# Side-chain replacements in a minibinder against a DUF3885 protein

The target was a DUF3885 domain-containing protein from Microbacterium.

Target sequence: MKEMATTDRFAGGFDAPSADDDLATLTARWQALWARSEPTADGLRRAYPDRWVRFHTFPDGRRLADSSQDRWEVRRRQREVLTQIAGRSSTLVAIAEDWDERDGAAGWSAEALPCRRAWRKGRSGDIEGMAIPSFFWVDSSLGLQRRELLLDLAAAGTAHLLIAPPDLSALYAPYDGGIDTFMLEPSRRKAVREHFKGWLSARPDGL

Starting binder sequence: DKEREKKQKKALKDMKKLARKVRKLAKENDVEIDGSTKENTPEAKRKRKLRRGFRKALHPGYHALLRALN

A model of the two together, with the target as the first chain:
Amino acid sequence: MKEMATTDRFAGGFDAPSADDDLATLTARWQALWARSEPTADGLRRAYPDRWVRFHTFPDGRRLADSSQDRWEVRRRQREVLTQIAGRSSTLVAIAEDWDERDGAAGWSAEALPCRRAWRKGRSGDIEGMAIPSFFWVDSSLGLQRRELLLDLAAAGTAHLLIAPPDLSALYAPYDGGIDTFMLEPSRRKAVREHFKGWLSARPDGL
Amino acid sequence: DKEREKKQKKALKDMKKLARKVRKLAKENDVEIDGSTKENTPEAKRKRKLRRGFRKALHPGYHALLRALN
């Protein structure tokens, strides 16, 4: 929808209720389908392990590609999995996790998602599992060029986000070593897992 | 291989030490990581700035390696 005085003017409203638009719909869908978790990959994996599948973007769980060949393979795997998760949806939603609540403030998502809107305040865990505040921003009209930028940032370890079709039937969480996926329907999870089984972890815990 | 696992274990140990130092420093400065301060006094503004820095230092988005260990 159109912005008001500035592109991100009302993103300063983490304390303001989300009114009557796409964010209210997103909130209702999240509550219906994913309520046990914050919108983070780590939280979702712990709350919904039966909906979760992790795919690696490079063998052996390697992180951060350093060659053109590695970067091409990471991008290829990211795109192929995203295609399956997006299904028939022409429009995707990005839900960005950031450490700063201020609109226009420093944070990876301010520049990467200039049309983002403040959605909800939540929590993440630090390296020791201790809670820290997190701030979730939404861009509900993710274009193709923006998708490529976000995938590159995730592979670089910079971006922390979910990408999803608007109905939240599946969630896609890319990171520097792979992709966490979450699917509502068990048969869909099984099919996608089988389709990309060569990219699964060799670990018993799937990480 | 084993060399890669050893580097990852050391990185994890180092990041845990950093997180403990950051939280200790926050406590020493009377800054609650989970807190909120809306006053406009100079001291309140200074504490908000410190809190944002501490949150950034602890946040998984700043420490990409932390996600690799989950």

All structures and binding effects described here were model predictions, and experiments might show otherwise.

## The helices facing target I127, E128 and H160

The first candidate combined K16T in the binder's first helix with R67S in its second, and predicted binding worsened. K16 had rested against target I127 and E128, while R67 had hydrogen-bonded to target H160. The shorter side chains may have lacked the necessary reach, but the complex could not be modelled reliably. The starting design remained the incumbent.

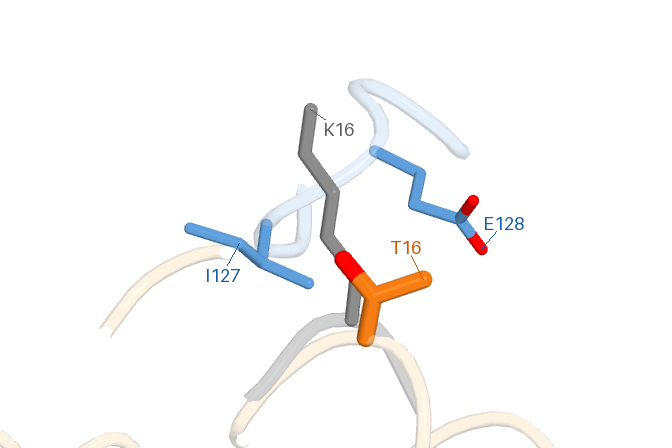
K16T beside target I127 and E128, overlaid on the earlier pose, with the old side chain gray, the new one orange and target residues blue. Here and below, any dashes link polar atoms that lie close in one sampled model; some don't hold up in repeat predictions, and the text doesn't count them.

After K16L and the second-helix replacement Y62F, the binder showed a loss in predicted affinity. Leucine removed a positive charge near target E128, and phenylalanine removed the hydroxyl from a tyrosine that had only grazed target W99. With no dependable pose, the two effects could not be separated, and neither replacement was kept.

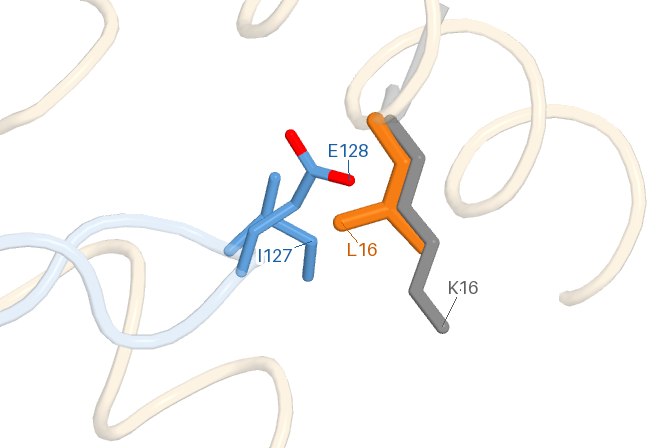
K16L overlaid on the earlier pose, near target I127 and E128.

The candidate carrying R67E and A68I appeared to be a weaker binder when modelled, and was discarded. Glutamate reversed the charge of the side chain that had bonded to target H160, whereas A68 had made no lasting target contact. Position 67 was thus the likelier cause, although the new pose was too uncertain to confirm this.

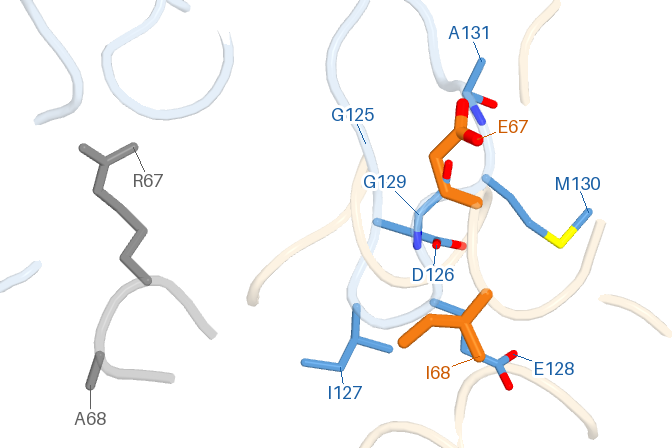
R67E and A68I overlaid on the earlier pose, with target residues G125 to A131.

R20F, alone in the first helix, was predicted to be strongly affinity-enhancing and became the incumbent. Arginine had formed a salt bridge with target E128, yet phenylalanine found no steady partner. The binder shifted, bringing its L12 against target E128 and its R4 against the like-charged target R203. Binder K16 stopped packing against target I127 and E128, and binder R23 lost its salt bridge to target D126. These contacts did not explain so large a gain, which may have arisen from the overall repositioning.

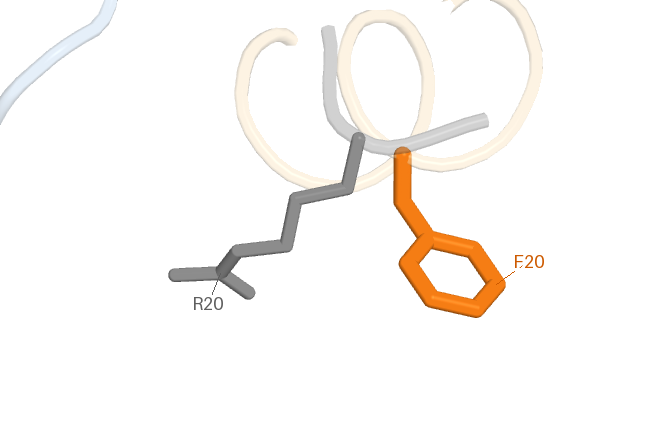
R20F, with the earlier binder overlaid on the variant's pose and no target residue near enough to draw.

## The binder's C-terminal end

When it came to L66Y, late in the second helix, predicted binding became far worse, and the incumbent stood. Leucine had lain against target D42. Tyrosine kept that contact and also reached target I127, but binder I33 parted from target P133 and binder R4 from target R203. The larger ring may have been accommodated at the expense of packing elsewhere.

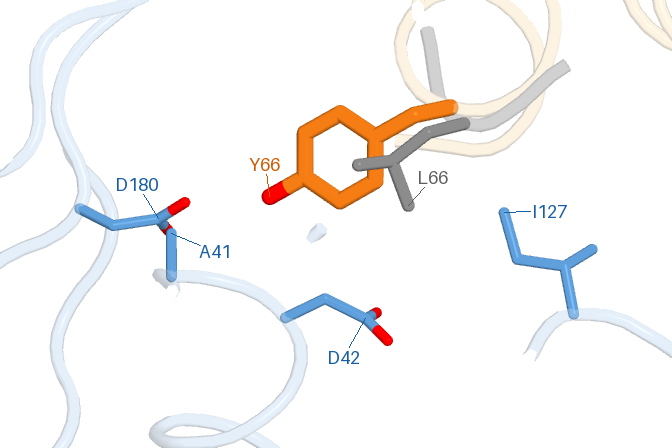
L66Y among target A41, D42, I127 and D180.

After K56R in the second helix and N70D at the terminus, computed affinity was about level with the incumbent's. Arginine leaned on target W99 as lysine had. N70 had hydrogen-bonded to target R45 and, through the backbone, R54, and aspartate formed salt bridges with both. Binder R67 meanwhile lost its salt bridge to target D176, perhaps offsetting the new charge pairing. The pair was not adopted.

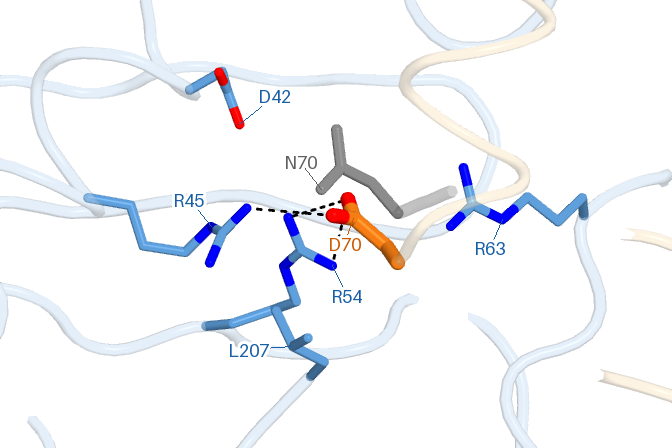
N70D with target D42, R45, R54, R63 and L207.

Modelled with the target, the candidate pairing L69V with N70D seemed a far weaker binder and was dropped. No trustworthy pose emerged. Because N70D had been tolerated alongside K56R, suspicion fell on the loss of L69, which had packed against target I127. Valine is shorter and less suited to a helix, and either property could have mattered.

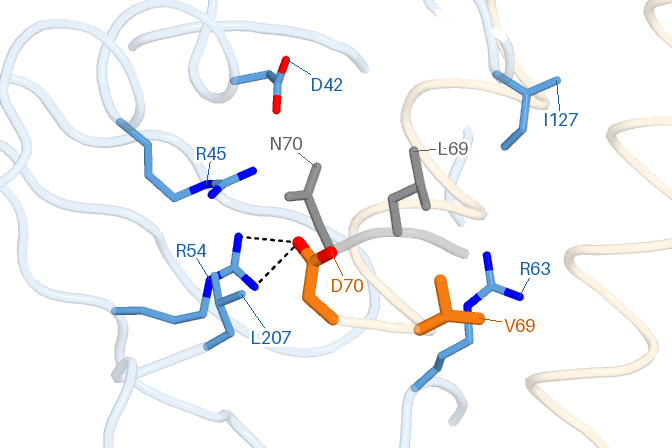
L69V and N70D near target residues including R45, R54, R63 and I127.

## Contacts across the target's strands and loops

The combination of L12V in the first helix and D34S in the connecting loop was predicted to be sharply affinity-lowering, leaving the incumbent in place. L12 had touched target E128, and D34 had formed a salt bridge with target R123. Neutral serine could not preserve that charge pair, but the binder could not be placed with confidence, so the cause stayed open.

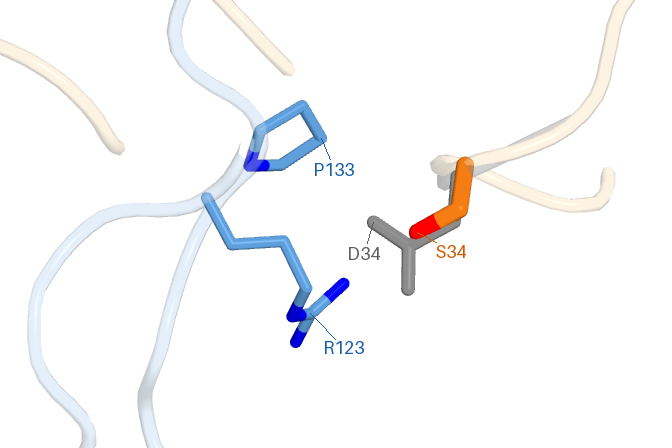
D34S overlaid on the earlier pose, beside target R123 and P133.

With L12N and the second-helix replacement H59M, predicted binding became much worse, and both were set aside. Asparagine replaced the leucine beside target E128, and a flexible methionine replaced the histidine ring that had lain against target W99. The tryptophan may have favored a flat partner, although there was no reliable structure in which to examine that idea.

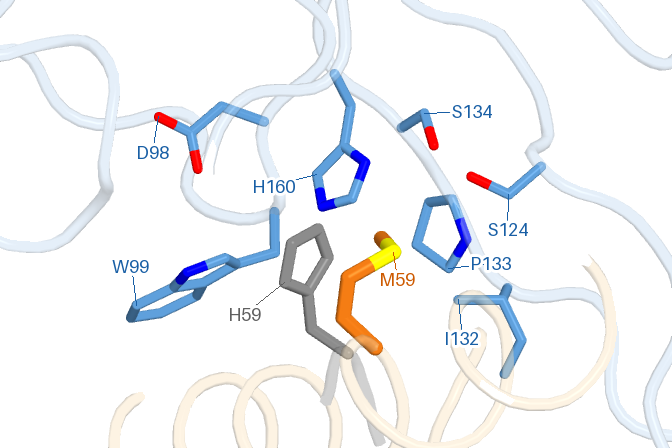
H59M amid target residues including D98, W99, S134 and H160.

After L66H and N70Y, the binder showed a large loss in expected affinity, and the incumbent was retained. Histidine still met target D42, but tyrosine gave up the terminal hydrogen bonds to target R45 and R54 and merely brushed that surface. Those lost bonds may have contributed, as may a ring at position 66, given the result of L66Y.

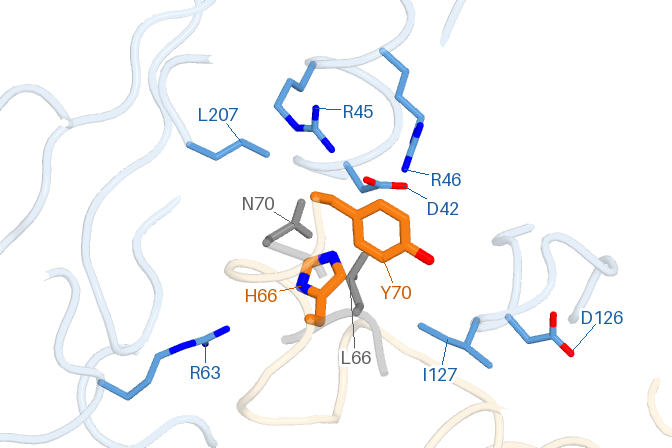
L66H and N70Y near target residues including D42, R45, R46 and L207.

The candidate with A19V in the first helix and R67H in the second appeared a stronger binder in the model and became the incumbent. Alanine had scarcely reached target M130, whereas valine packed against it. R67 had formed a salt bridge with target D176 while lying close to the positive target R63, and histidine hydrogen-bonded to both. Binder M15 also moved from target M130 to I127. Fuller hydrophobic contact and reduced repulsion were both plausible explanations, and neither was tested alone.

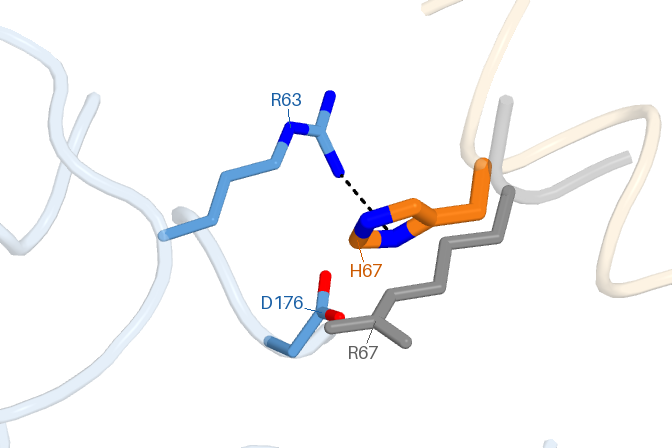
R67H with target R63 and D176.

H59F with the adjacent P60L was predicted to be affinity-enhancing, and both were carried forward. H59 had contacted target W99 and S134 and hydrogen-bonded to the backbone of target P133. Phenylalanine instead lay against target E97, D98, W99 and H160, consistent with a site suited to a ring. Neither residue at position 60 held a steady target contact, but removing proline may have regularized the second helix, so the credit could not be divided. Salt bridges also formed from binder K16 to target E128 and from binder R55 to target E101.

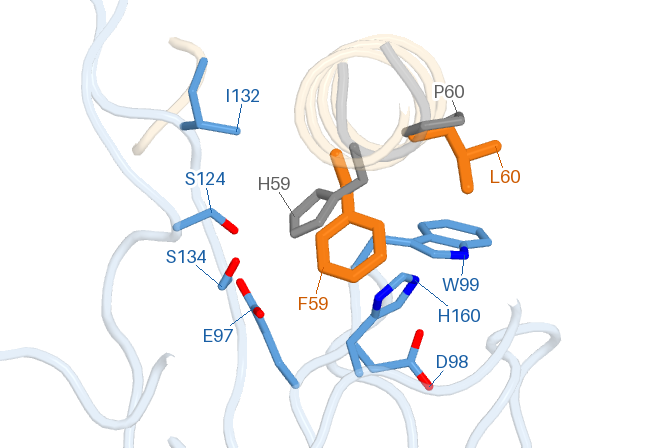
H59F and P60L with target residues including E97, D98, W99 and H160.

## The connecting loop and its flanking helices

As for the loop replacements S36A and K38R, predicted binding stayed about where it was, and the incumbent was unchanged. S36 had only skimmed target D8, as K38 had target T7 and F10. Neither new side chain made a persistent contact, suggesting that these positions contributed little.

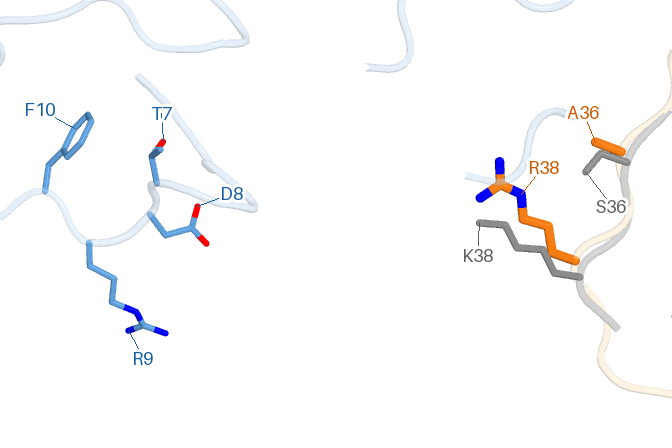
S36A and K38R with target T7, D8, R9 and F10.

After L12E and R23Y in the first helix, the binder showed near parity in computed affinity, and neither was retained. L12 had by then only lightly touched target I127, and glutamate found no regular partner. Tyrosine preserved the packing of R23 against target M130 and hydrogen-bonded to the target backbone at A131 instead of E128, apparently an even exchange.

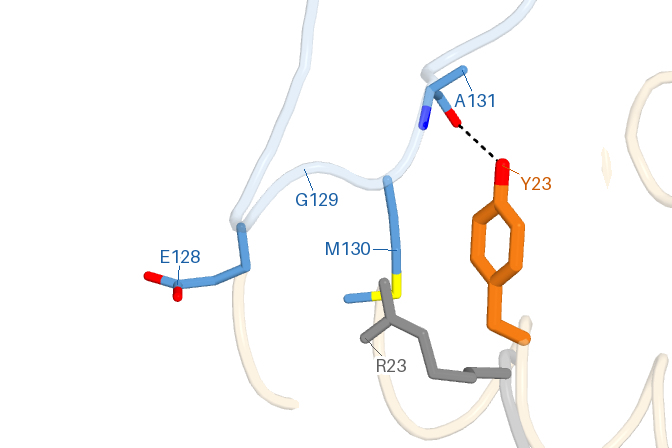
R23Y beside target E128, G129, M130 and A131.

Modelled in complex, the candidate with R52L and Y62K in the second helix seemed little different as a binder and did not displace the incumbent. R52 had sat against the like-charged target R102, whereas leucine contacted target D100. Y62 had hydrogen-bonded to target D42 and covered target S124, G125, I127 and I132. Lysine kept the I127 contact, formed a salt bridge with target E97 and hydrogen-bonded to target S124 and S134. The pose shifted, however, and binder N70 lost its hold on target R54 and Y175, which may have cancelled any benefit.

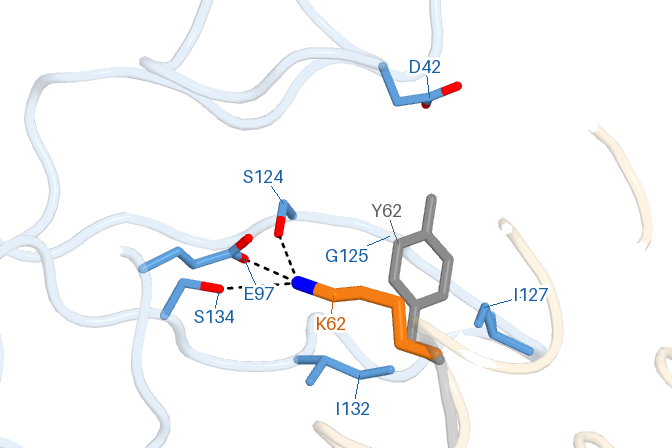
Y62K among target residues including D42, E97, S124, I127 and S134.

## The interface as a whole

The best design carried A19V, R20F, H59F, P60L and R67H. It was predicted to bind far better than the starting design, and its interface was modelled with confidence.

Final binder sequence: DKEREKKQKKALKDMKKLVFKVRKLAKENDVEIDGSTKENTPEAKRKRKLRRGFRKALFLGYHALLHALN

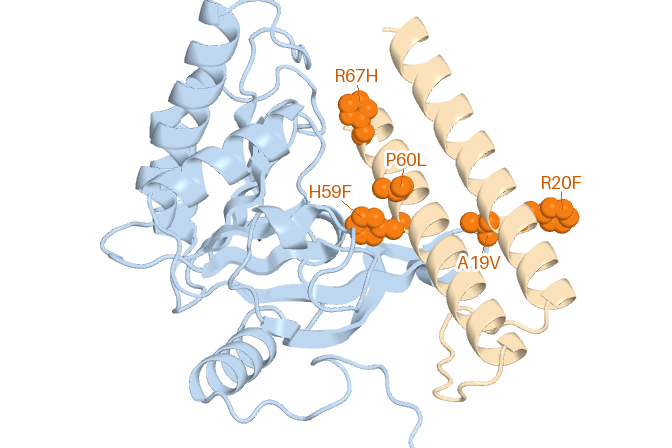
The whole final complex, with the target pale blue, the binder pale orange and side chains differing from the start as orange spheres.

The predictions favored a binder that covered target I127, M130 and I132 with hydrophobic side chains, supplied by M15, V19 and L58, and set an aromatic ring at position 59 against target W99. Binder position 62 accepted tyrosine or, alongside R52L, lysine, each combining packing with polar bonds. Around this core, positive residues at binder positions 16 and 55 paired with target E128 and E101. Compact hydrogen-bonding side chains served the C-terminal end, where binder H63 met target E97 and H160, binder H67 met target D176, and binder N70 met target R54. Phenylalanine at binder position 20 gave the only gain traceable to a single replacement, apparently by an indirect route.

The predictions disfavored rings in place of binder L66. Less certainly, because the replacements came in pairs, they argued against removing the charge of binder K16 or D34, and against methionine at 59, serine or glutamate at 67, valine at 69 and tyrosine at 70. New salt bridges did not reliably improve predicted binding when contacts elsewhere were lost.